Scientist: The design is an antibody Fv against the bacterial hemolysin/hemagglutinin-like protein HecA.

The target sequence, possibly a single domain, is: MKEMAAKVAKKNGWKEVDKDIKSKNVGRKIYTDGKNYYSLDTQHGRFEMQNKRGKHQGEIDMDLNKITNKPADKSGRHDINVK

The starting design is: VH: DVQLQESGPSLVKPSQTLSLTCSVTGDSITNTNWSWIRKFPGNRLEYMGYVNLLGATYYNPSLKSRISITRDTSKNQYYLDLNSVTTEDTATYYCANGRLSYWGQGTLVTVSA VL: DIVLTQSPATLSVTPGNSVSLSCRASQSIDNDLHWYQQKSHESPRLLIKAASTRMSGIPSRFSGSGSGTDFTLSINSVETEDFGMYFCQQNDEAPKTFGGGTKLEIK

A model of the two together, with the target as the first chain:
């Protein structure tokens, strides 16, 4: 699963987040395109999207298509900590 | 089925900004990535960049200081702006989906004084 | 950027004969190589994705093979409708890049 995520990042020009953000989100694989974040859901083989403030925006598959029955979760459960 | 249609001027003067619109039907532009590609005289194809489902962009480094891709989700349209054009930017411009499986018909843009 | 080198630049063939078009990548791209056809005054048409997967509606005379750096598009028994340009395209690493194309023309 992590190998597939690294391929998706390479295909799309995503970078792993810096060590500061990584340390605030231990156990999560997180990429960025410089504006948004994409955290790997290893259990389901998809990405959770977060905005620049770390707030969850929904989910995408490995081809970056929106997963329509997985909208933004306002509970904060799927957010990431960026500050 | 997804359909894409380019629109915009066919003639642009050097040093001006080339601006094109892609109108998308059959899918929401918030569902995936959407691309611009161009084909030069002599059959060379160049991938220009995309806008993703959250509005973030990727630009080919060869164009990075000159290119802007934006969108209007209420119109289901996305746009290409290419600044400071020269005659070397004369090409047929295509919009396409992220997988490059659906393409617009293409629009020839000539850069000439 | 990953460079895709297509050969030959032009391929002349009599309809009914079979041909192979080559695409070579400057580094391994696994199977993330895709083939397009473009006829005069038309948009590119995706024929083969992921080196060997024929798209829906593409005739079975088209087939793709290869992995890593060397890829081939084969057309068995070329038909008159097959003449035009053929491009390979990689998705393994941004930016996406295209080969220089092979022109398939009548002999």

How does it sit on the target?

Colleague: All the structures and binding changes here are computed, and would need checking by experiment. Residues are numbered sequentially along each chain, not by an antibody scheme.

In CDR-H2, VH L53 and L54 lie against a patch around target M49, while VH Y50 and N52 hydrogen bond to target N12 and Y38, respectively. CDR-H1 runs along target L64 to K66, and VH R99 forms a salt bridge with target D63. VL D30, D32 and D92 pair with K7, K11 and K10 on a target helix.

Scientist: What does the first round, VH T30S, do?

Colleague: Computed binding stays about the same, so the starting design remains the running best. Either side chain at this CDR-H1 position only grazes target K66, which suggests that threonine's methyl group has little to do.

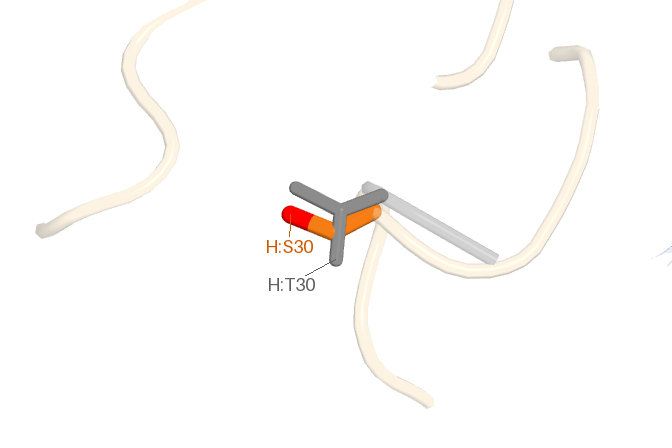
VH T30S is shown with the old side chain gray and the new one orange; target residues, blue in close-ups, are too distant to appear here. The close-ups each come from a single predicted structure, whose polar contacts are dashed; the text goes by what most predictions agree on, which may be fewer bonds.

Scientist: And VH L54A?

Colleague: It is predicted to impair binding, so leucine stays. Leucine rests against target N36, M49 and Q57. The alanine variant cannot be placed reliably, so lost packing is a plausible cause but only an inference.

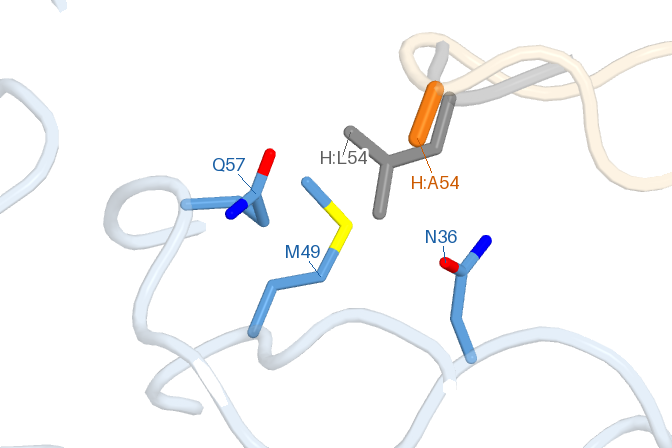
VH L54A is shown with target N36, M49 and Q57.

Scientist: What about VL N91R, in CDR-L3?

Colleague: Computed binding goes down, and the substitution is dropped. The asparagine has only marginal contact with target K11. Arginine may bring an unwelcome positive charge to that lysine-rich helix, though there is no dependable structure to show it.

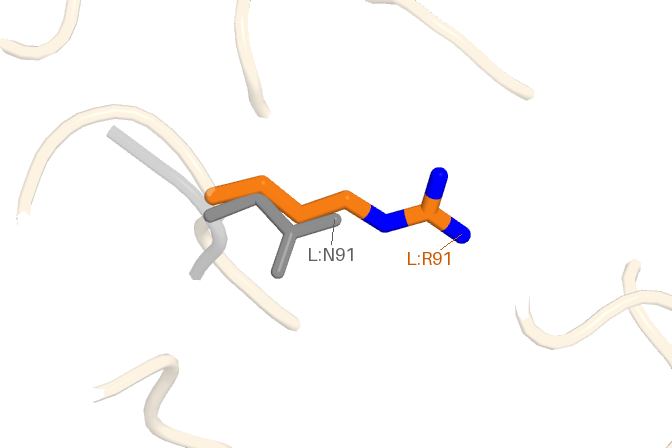
VL N91R is shown with no target residue near enough to draw.

Scientist: How does VH N33Q fare, in CDR-H1?

Colleague: It is predicted to improve binding and joins the running best. Asparagine lies against target L64, whereas glutamine hydrogen bonds to target N12, and VH Y50 now packs against N12 too. The extra methylene probably lets the amide reach a polar partner.

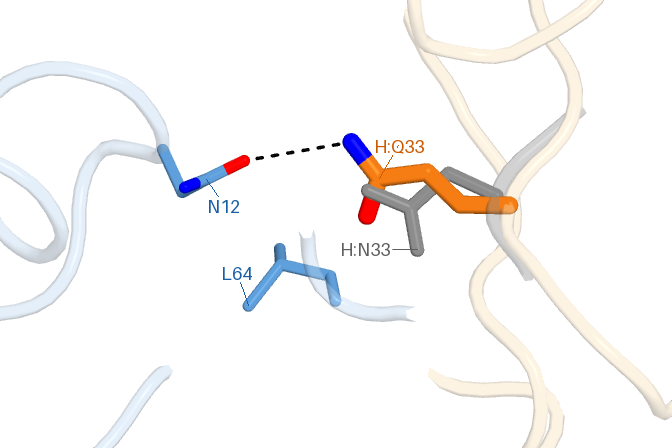
VH N33Q is shown with target N12 and L64.

Scientist: What happens with VH N52S and VL E93Q together?

Colleague: Computed binding goes up, and both are carried forward. Serine gives up the hydrogen bond to target Y38 and only brushes that residue and target D33. In CDR-L3, glutamine lies against target K10 just as glutamate does. These contacts don't explain the gain, and this round cannot assign it to either substitution.

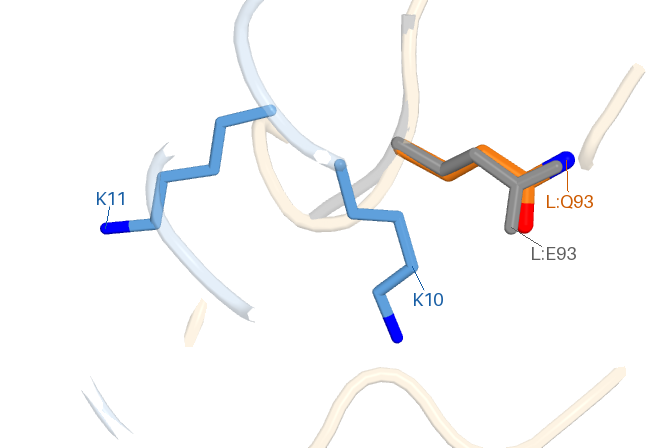
VL E93Q is shown with target K10 and K11.

Scientist: And VH T32Q?

Colleague: That is predicted to impair binding, so threonine stays. In the running best, this CDR-H1 threonine hydrogen bonds to target N65 and the backbone of target L64. Glutamine loses those bonds and hardly meets either residue, suggesting that the spacing suits a short hydroxyl side chain.

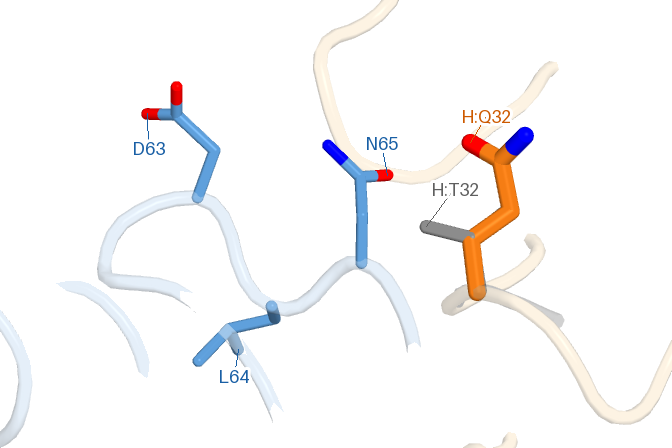
VH T32Q is shown with target D63, L64 and N65.

Scientist: What if VH S52N puts the asparagine back?

Colleague: Computed binding goes down, even though the hydrogen bond to target Y38 returns. VL Q93 is still present, so this round isolates serine as the preferred residue in this background, and it stays. Perhaps fitting and desolvating the amide costs more than its bond repays, but the contacts don't settle that.

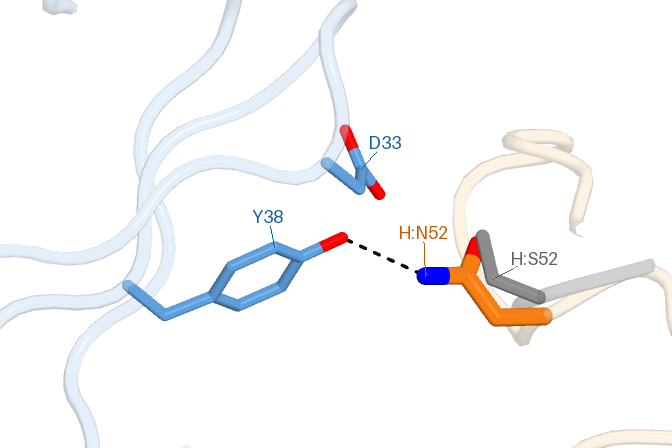
VH S52N is shown with target D33 and Y38.

Scientist: What does VL D92Y do?

Colleague: It is predicted to improve binding, giving a new running best. This CDR-L3 position trades its salt bridge with target K10 for a hydrogen bond and packing with the same lysine. Lysine has a long hydrocarbon stem beneath its charge, and tyrosine may benefit by offering both a broad ring and a polar group.

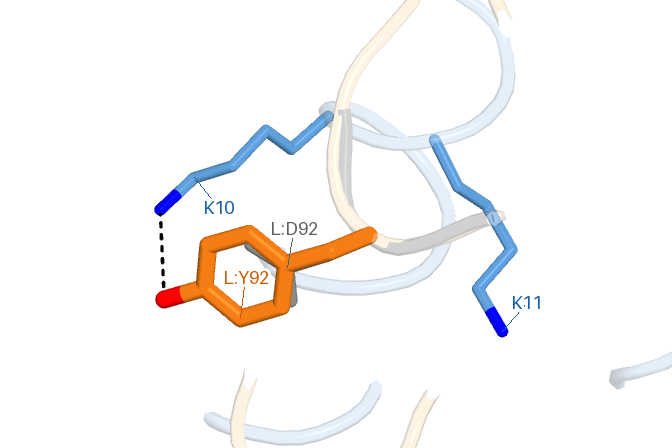
VL D92Y is shown with target K10 and K11.

Scientist: And next door, VL N91Y?

Colleague: Predicted binding is essentially unchanged, so asparagine stays. Tyrosine makes fuller contact with target K11, and VH Y58 settles against target G13, but the added contact brings no clear advantage.

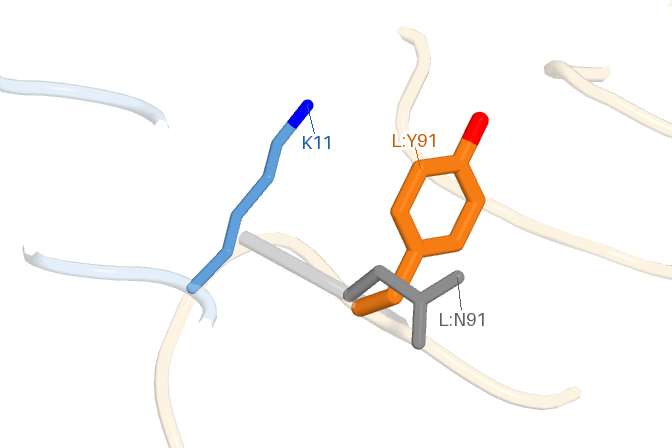
VL N91Y is shown with target K11.

Scientist: How about VH T57K, in CDR-H2?

Colleague: Computed binding goes down, and threonine is kept. Both side chains only skim target D33, and lysine forms no salt bridge with it. The contacts leave the loss unexplained.

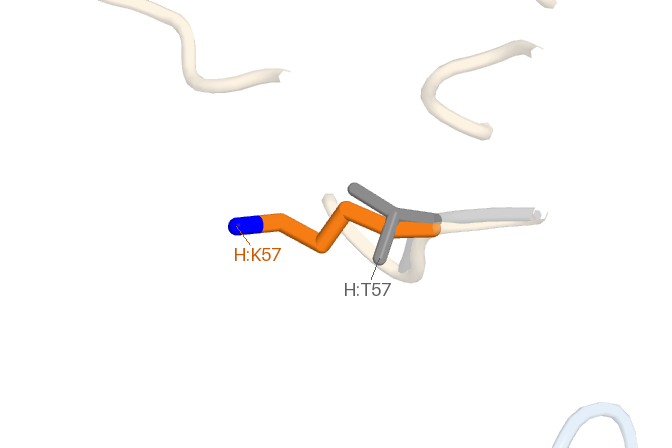
VH T57K is shown with no target residue within drawing range.

Scientist: What comes of combining VH Q33S and VH Y50F?

Colleague: The pair is predicted to impair binding, and neither is kept. Serine loses glutamine's hydrogen bond to target N12 and finds no stable partner. Phenylalanine, lacking the hydroxyl, loses the bond to that residue's backbone and most of the contact. The bond from VH T32 to the target L64 backbone also disappears. A loosened hold on N12 is a likely cause, though the two substitutions' shares cannot be separated.

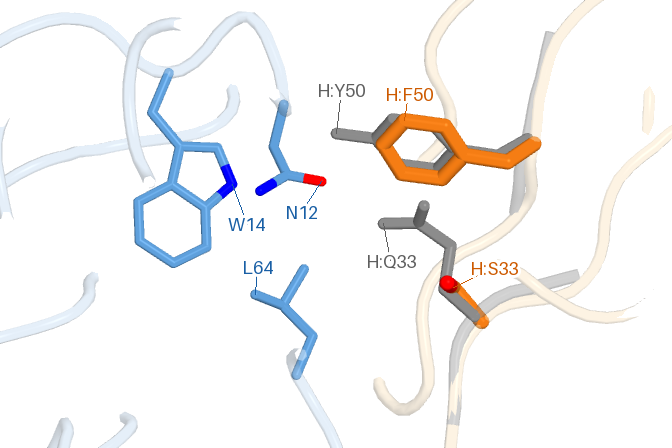
VH Q33S and VH Y50F are shown with target N12, W14 and L64.

Scientist: What about VH L54M?

Colleague: Computed binding holds about level, so leucine remains. Methionine keeps the packing against target N36, M49 and Q57 and adds target Y38. Elsewhere, VH Y58 gains contact with target G13, while VH R99 loses its packing against target D63. A nonpolar side chain of similar size seems to serve about equally well.

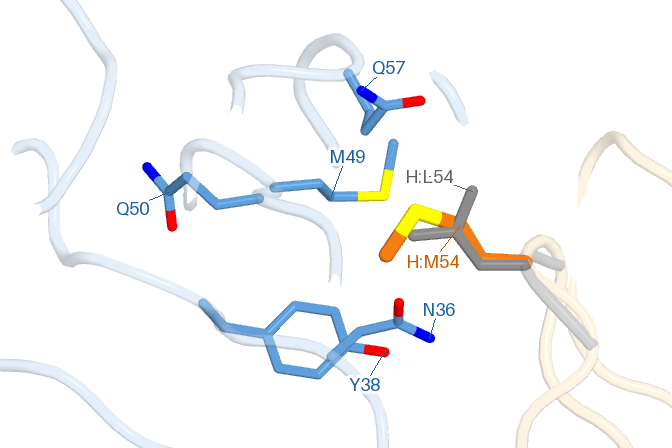
VH L54M is shown with target N36, Y38, M49, Q50 and Q57.

Scientist: And VH L54S?

Colleague: Computed binding goes down sharply, and the running best stands. Serine hydrogen bonds to target N36, bonds through its backbone to target K35, and still touches target M49. However, packing against target N36 and Q57 is gone, as are VH L53's packing against M49 and VH T32's bond to the target L64 backbone. The new polar bonds apparently cannot replace nonpolar bulk and the contacts lost with it.

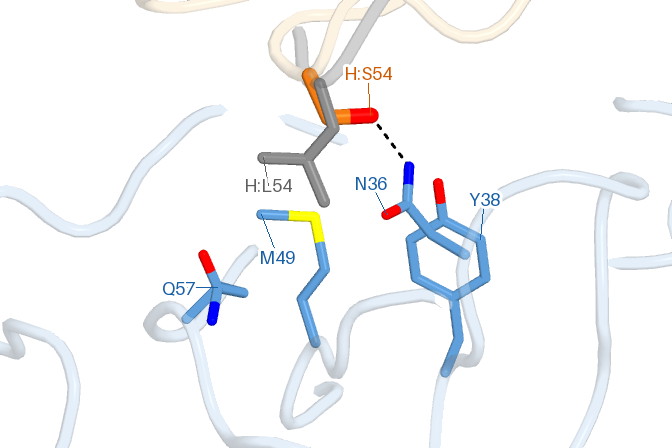
VH L54S is shown with target N36, Y38, M49 and Q57.

Scientist: How does VH L54R fare?

Colleague: It is predicted to impair binding and is set aside. Arginine keeps leucine's packing partners and adds hydrogen bonds to target N36 and Q57. VH A56 gains contact with target D33, but VH T32 again loses its bond to the target L64 backbone. Size alone seems insufficient, perhaps because partly burying a charge is costly.

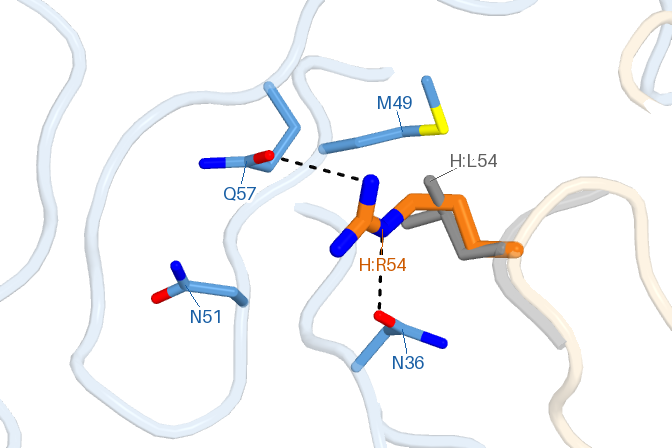
VH L54R is shown with target N36, M49, N51 and Q57.

Scientist: What does VH R99N do, in CDR-H3?

Colleague: Predicted binding hardly moves, and arginine stays. In the running best it leans on target D63 without the starting design's salt bridge. Asparagine makes no lasting target contact, so that packing appears to contribute little.

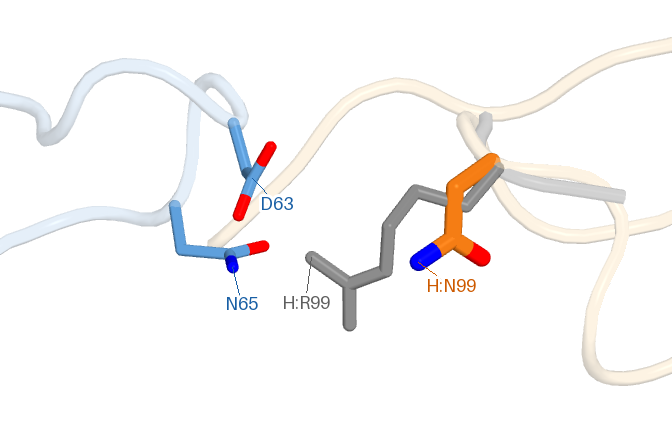
VH R99N is shown with target D63 and N65.

Scientist: Which design is best overall?

Colleague: The one carrying VH N33Q, VH N52S, VL D92Y and VL E93Q. Its predicted binding is far better than the starting design's, with moderate confidence in the modelled interface.

Its sequence is: VH: DVQLQESGPSLVKPSQTLSLTCSVTGDSITNTQWSWIRKFPGNRLEYMGYVSLLGATYYNPSLKSRISITRDTSKNQYYLDLNSVTTEDTATYYCANGRLSYWGQGTLVTVSA VL: DIVLTQSPATLSVTPGNSVSLSCRASQSIDNDLHWYQQKSHESPRLLIKAASTRMSGIPSRFSGSGSGTDFTLSINSVETEDFGMYFCQQNYQAPKTFGGGTKLEIK

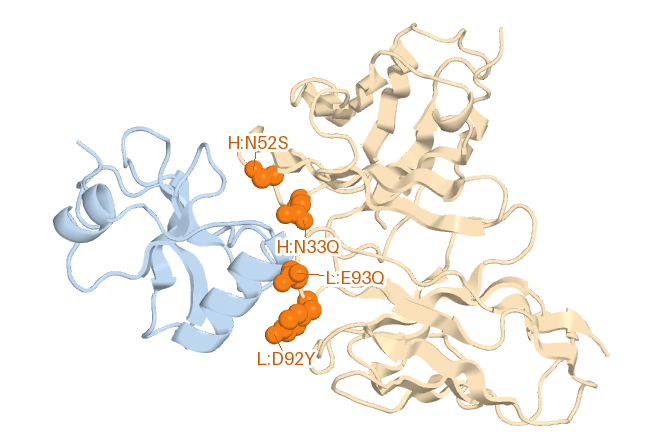
The whole final complex is shown with the target pale blue, the binder pale orange and the side chains that differ from the start as orange spheres.

Scientist: So what does this target want from a binder?

Colleague: The predictions favor a sizeable nonpolar side chain, leucine or methionine, at VH 54, beside VH L53 on the patch around target M49. They favor well-placed hydrogen bonding groups: threonine at VH 32 for target L64 and N65, and glutamine at VH 33 for target N12. VH Y50 also holds N12, though it is never changed alone. Serine is preferred to asparagine at VH 52.

Along the target helix, they favor tyrosine at VL 92 against K10. VL D30 and D32 keep their salt bridges to target K7 and K11 but are untested, and VL Q93 has no demonstrated benefit of its own.

They argue against small or positively charged residues at VH 54, glutamine at VH 32, lysine at VH 57, arginine at VL 91, and removing the bonds to target N12 together. An extra hydrogen bond or contact does not by itself mean better predicted binding.